# Editing a nanobody against a bacterial MoaD/ThiS family protein

How can a binder cover a surface where greasy side chains, charged groups and exposed backbone lie side by side? Burying hydrocarbon usually pays, but a polar group stripped of water needs a new partner. The target here, a bacterial MoaD/ThiS family protein, posed that problem along a strand and a neighbouring helix.

Target sequence: MRVTVELTYDMSKDLGVDSLEMEGVQTVADLIDKAKAQIGPGFEHHTRLAAIAVNGVLINYQRGMKTKLADGDIVAFVKASAGG

Starting nanobody: DVQLVESGGGLVQAGGSLRLSCAASGFTFSDFNMYWGRQAPGKGREWVSGISADGGLMAYASSVKGRFTISRDNAKNTLYLQMNNLKPEDTALYYCAKEEYPSYLTHNVDGLKYWGQGTQVTVSS

All structures and binding effects below were computed, not measured. Numbering runs sequentially along each chain and follows no antibody scheme.

In the starting model, the binder's CDR2 loop paired backbones with target Glu21 and Glu23, while CDR3 reached target Leu15 and the helix end around Gln38. Each trial began from the best design so far and was compared with it.

## Trial 1: Leu57Val and Tyr104Met

Binder Leu57, in CDR2, lay against target Met22, Ala35, Gln38 and Ile39, while Tyr104, in CDR3, covered target Ala37 through Pro41. In this binder, Leu57Val with Tyr104Met was predicted to reduce binding, and both were dropped.

Valine reached target Lys34 but lost Ala35 and Ile39; methionine lost Ala37 and Pro41. Thinner coverage of the helix was a plausible cause, though either edit could have been responsible.

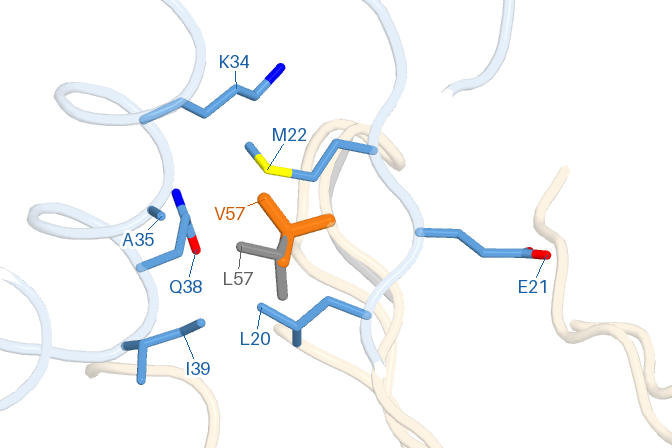
Leu57Val near target Met22, Gln38 and Ile39, with the old side chain gray, the new one orange and target residues blue. Dashes in these pictures mark polar contacts in a single prediction; a bond that most other predictions lack is treated as absent in the text.

## Trial 2: His107Asn

Binder His107, in CDR3, touched target Leu15 and Gly16 and hydrogen-bonded to the Leu15 backbone. The computed best guess was that His107Asn left binding about unchanged, so histidine stayed.

Asparagine bonded to the target's Gly16 backbone instead, apparently an even trade.

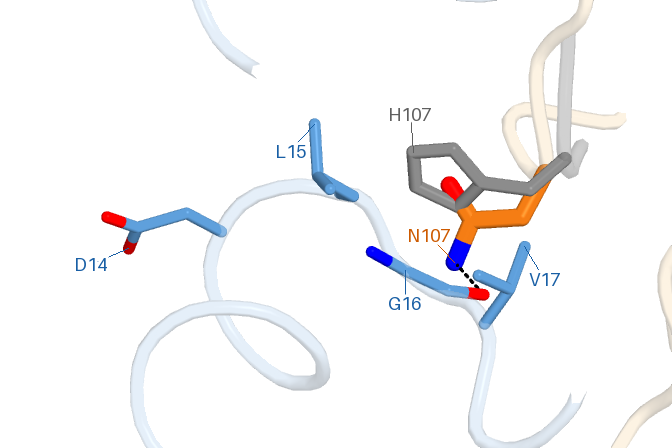
His107Asn beside target Leu15 and Gly16.

## Trial 3: Leu57Met and Tyr104Val

These edits replaced binder Leu57 and Tyr104, which both contacted target Gln38 and Ile39. The predicted verdict was strongly destabilizing for binding.

The variant could not be placed reliably on the target. A more flexible chain at 57 and a smaller one at 104 may have loosened the fit.

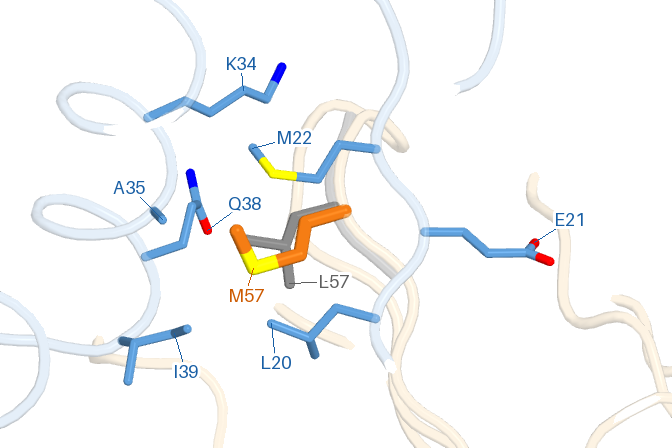
Leu57Met with target Met22, Gln38 and Ile39.

## Trial 4: Asp54Gln and Leu57Phe

Binder Asp54, in CDR2, formed a salt bridge with target Lys34, near Leu57's seat between strand and helix. When introduced together, Asp54Gln and Leu57Phe greatly impaired modelled binding.

Glutamine found no lasting partner, whereas phenylalanine kept leucine's contacts and added target Leu20. The lost charge pair was a likely cost, though the ring's bulk could also have mattered.

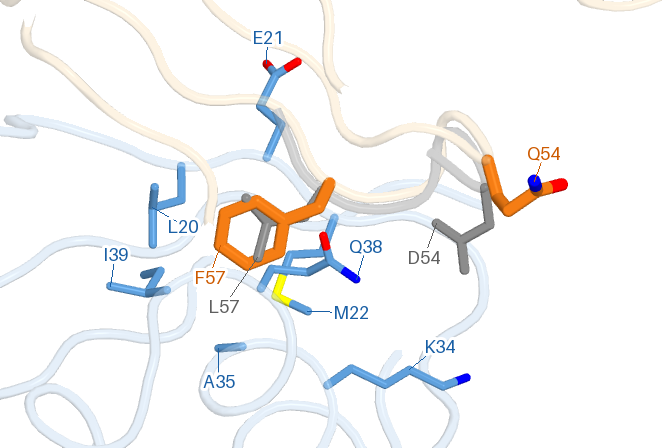
Leu57Phe and Asp54Gln among target Leu20, Met22 and Lys34.

## Trial 5: Ser103Thr and His107Tyr

In the binder's CDR3, Ser103 had no persistent target contact, while His107 met target Leu15 and Gly16. Taken as a pair, Ser103Thr and His107Tyr were expected to tighten binding, and both were carried forward.

Tyrosine gave up the backbone hydrogen bond and rested on target Leu15 and Val17; threonine stayed unengaged. Binder Lys65 gained a salt bridge to target Asp18, while binder Leu57 left target Ala35 and binder Tyr60 lost its hydrogen bond to target Glu21. Better nonpolar packing may have helped, but neither edit was isolated.

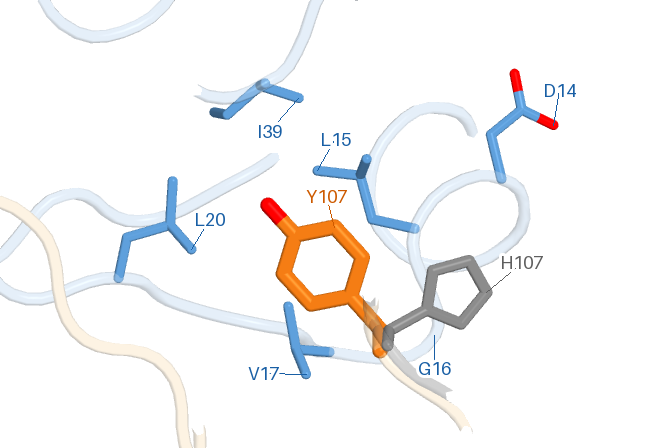
His107Tyr near target Leu15, Val17, Leu20 and Ile39.

## Trial 6: Tyr104Pro

Binder Tyr104 still spread over target Ala37 through Pro41. In this binder, Tyr104Pro sharply reduced predicted binding.

Proline touched only target Ile39. Its compact ring probably could not span the helix end, and it may also have strained the loop.

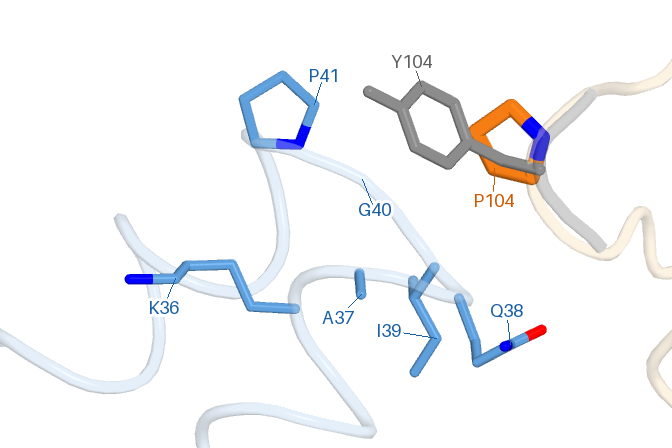
Tyr104Pro beside target Ala37 through Pro41.

## Trial 7: Ser52Asn

Binder Ser52, in CDR2, sat against target Gln38. The calculations suggested that Ser52Asn weakened binding.

Asparagine kept that contact and added a hydrogen bond to it, so the contacts did not explain the result. A new hydrogen bond does not always repay the cost of shedding water.

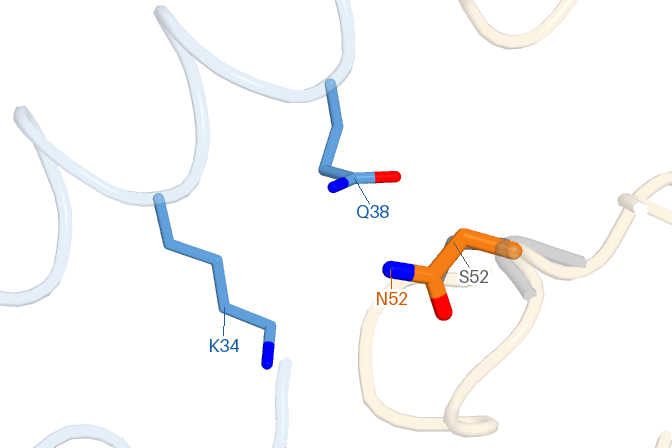
Ser52Asn near target Lys34 and Gln38.

## Trial 8: Leu105Phe

Binder Leu105, in CDR3, shared a backbone-to-backbone hydrogen bond with target Gln38. The computed verdict on Leu105Phe was stabilizing for binding, and the edit was kept.

The backbone bond persisted. Binder Tyr107 now reached target Ile39, while binder Tyr104 slipped off target Ala37 and Gln38. With no new contact of its own, the ring may have acted by reshaping CDR3.

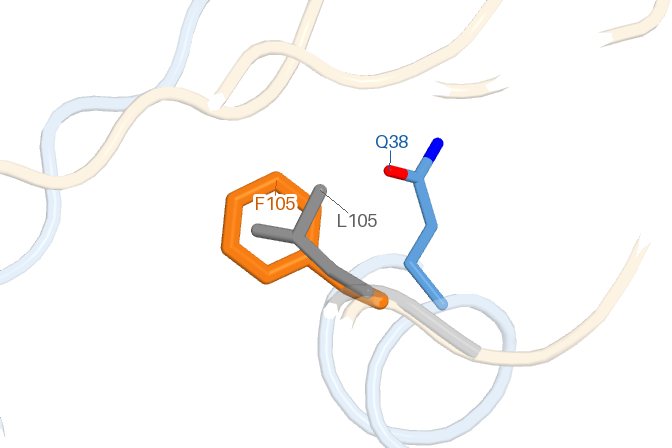
Leu105Phe beside target Gln38.

## Trial 9: Tyr104Gly

Binder Tyr104 now rested on target Ile39, Gly40 and Pro41. Taken alone, Tyr104Gly was expected to bind far less tightly than the best design so far.

Glycine merely grazed target Gln38. As with proline, losing the broad aromatic surface was the likely cost.

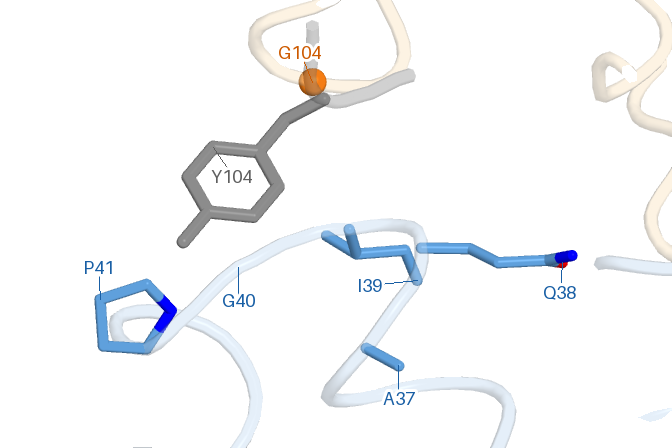
Tyr104Gly near target Ile39, Gly40 and Pro41.

## Trial 10: Phe105Arg

Binder Phe105 held target Gln38 through its backbone. In this binder, Phe105Arg was predicted to reduce binding greatly.

Arginine made no stable contact. Binder Lys65 and Tyr107 lost target Asp18 and Ile39 respectively, although binder Asp54 gained a hydrogen bond to target Gln38. A charged, flexible side chain may have unsettled the loop.

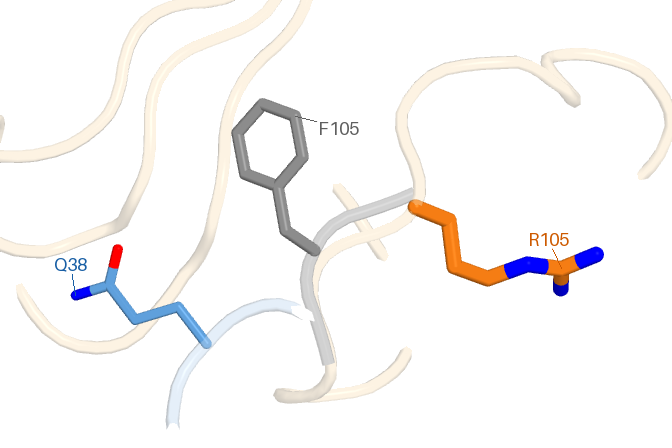
Phe105Arg beside target Gln38.

## Trial 11: Ser52Gly and Phe105Met

Binder Ser52 by now only brushed target Gln38, the backbone partner of binder Phe105. The modelled expectation was that Ser52Gly with Phe105Met weakened binding.

Both contacts survived, and binder Asp54 bonded to target Gln38. However, binder Tyr107 left target Ile39, and binder Tyr104 regained target Ala37 and Gln38. This reversal of trial 8 suggested a role for the ring, though glycine could have contributed.

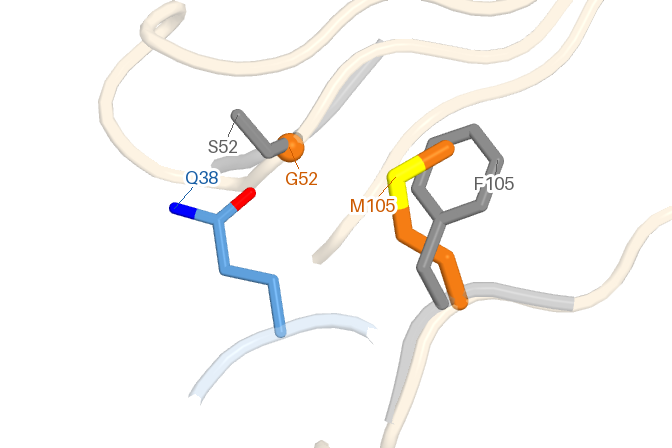
Phe105Met and Ser52Gly around target Gln38.

## Trial 12: Asp54Gln and Leu57Lys

Binder Asp54 paired with target Lys34, and binder Leu57 nestled among target Leu20, Met22, Gln38 and Ile39. Introducing Asp54Gln and Leu57Lys severely impaired predicted binding.

No dependable bound arrangement emerged. Removing a salt bridge while pushing a charge into a largely greasy site was a plausible explanation.

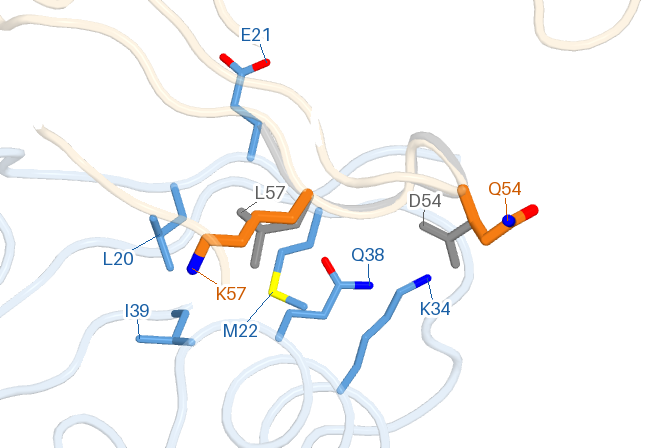
Leu57Lys and Asp54Gln, overlaid on the earlier design's pose, near target Met22, Lys34 and Ile39.

## Trial 13: Asp54Ser

This edit changed only binder Asp54, the partner of target Lys34. On its own, Asp54Ser was expected to loosen binding.

Serine lost the salt bridge and scarcely reached target Gln38, suggesting that the negative charge mattered.

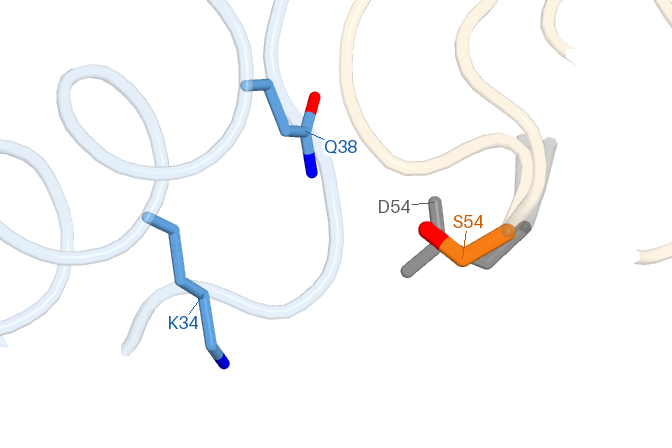
Asp54Ser near target Lys34 and Gln38.

## Trial 14: Asp54Asn and Gly56Arg

In the binder's CDR2, Asp54 met target Lys34, and Gly56 paired backbones with target Glu23. In this binder, Asp54Asn with Gly56Arg cut computed binding steeply.

Arginine kept the backbone bond, lay against target Glu23 and Lys34, and hydrogen-bonded to the Gly24 backbone. But asparagine made no salt bridge, and arginine's positive charge sat close to the lysine's. Electrostatics probably outweighed the added contacts.

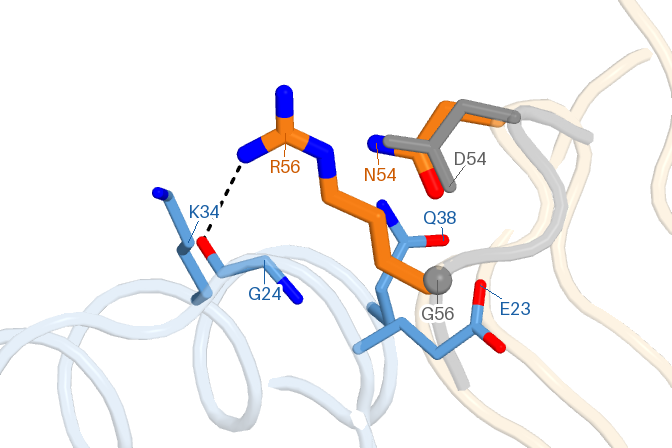
Gly56Arg and Asp54Asn near target Glu23, Gly24 and Lys34.

## Trial 15: Ala59Tyr and Phe105Asn

Binder Ala59, in CDR2, touched target Val17, while binder Phe105 bonded to the target's Gln38 backbone. The prediction was that Ala59Tyr with Phe105Asn greatly weakened binding.

The modelled complex was too uncertain to interpret. Crowding at 59 and loss of the ring at 105 were both possible causes.

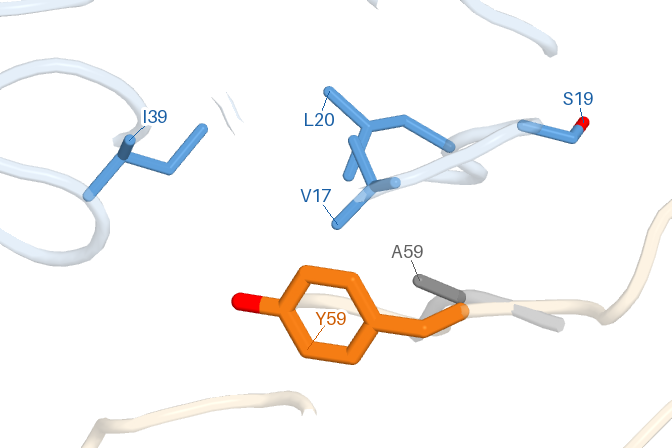
Ala59Tyr near target Val17, Ser19 and Leu20.

## Trial 16: Tyr107Phe

Binder Tyr107 now lay among target Leu15, Val17, Leu20 and Ile39. Tyr107Phe, which removed only a hydroxyl, was computed to stabilize binding and was carried forward.

Phenylalanine kept the same partners, although binder Leu57 and Ala59 lost target Leu20 and Val17 respectively. The hydrocarbon patch probably preferred a ring with no polar group to bury.

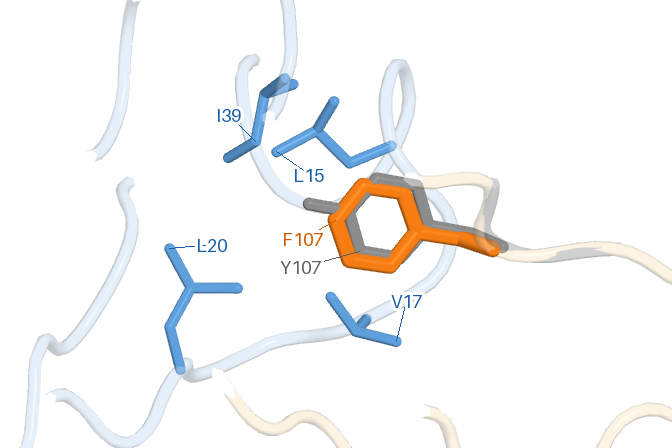
Tyr107Phe among target Leu15, Val17, Leu20 and Ile39.

## Trial 17: Phe107Ile

Binder Phe107 covered that same nonpolar patch. When introduced into this binder, Phe107Ile impaired predicted binding.

Isoleucine touched only target Gly16, though binder Leu57 and Ala59 recovered their lost contacts. Greasiness was apparently insufficient without the ring's reach.

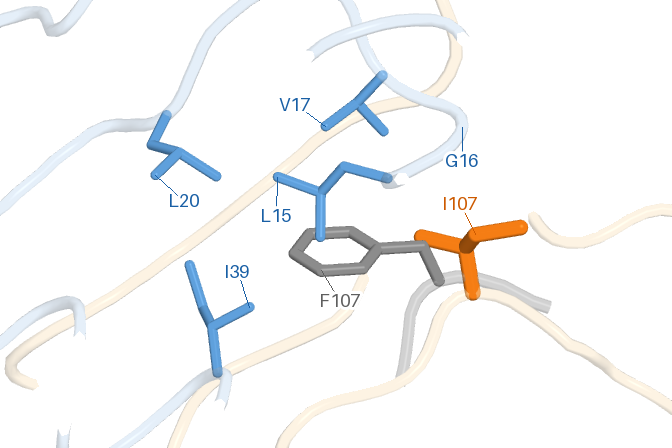
Phe107Ile near target Leu15, Gly16, Val17 and Ile39.

## What this target wants from a binder

The best design overall carried Ser103Thr, Leu105Phe and His107Phe. It was predicted to bind far better than the start, with a confidently modelled interface.

Final sequence: DVQLVESGGGLVQAGGSLRLSCAASGFTFSDFNMYWGRQAPGKGREWVSGISADGGLMAYASSVKGRFTISRDNAKNTLYLQMNNLKPEDTALYYCAKEEYPTYFTFNVDGLKYWGQGTQVTVSS

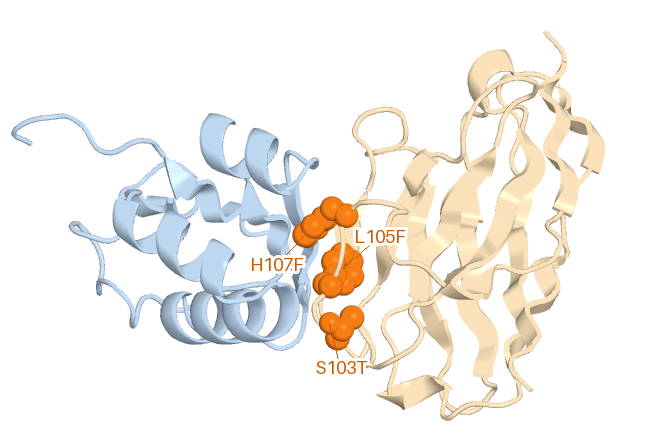
The final complex, with the target pale blue, the binder pale orange and side chains that differ from the start as orange spheres.

In the binder's CDR3, the predictions favored aromatic rings: phenylalanine at 107 for target Leu15, Val17, Leu20 and Ile39, tyrosine at 104 across the helix end, and phenylalanine at 105, perhaps to shape the loop. Threonine at 103 was never tested alone.

In CDR2, they favored aspartate at 54 opposite target Lys34, and leucine at 57 between strand and helix, although 57 was only changed alongside other positions. Binder Gly56 and Met58 supplied backbone pairing with the target strand. Framework Trp47, Tyr60 and Lys65, never edited, met target Val17, Glu21 and Asp18 respectively.

The predictions disfavored shrinking binder position 104, neutralizing 54, and placing asparagine at 52, arginine at 105 or isoleucine at 107. Paired edits that put positive charge at 56 or 57 also fared poorly. Matching each patch's chemistry appeared to matter more than simply adding contacts.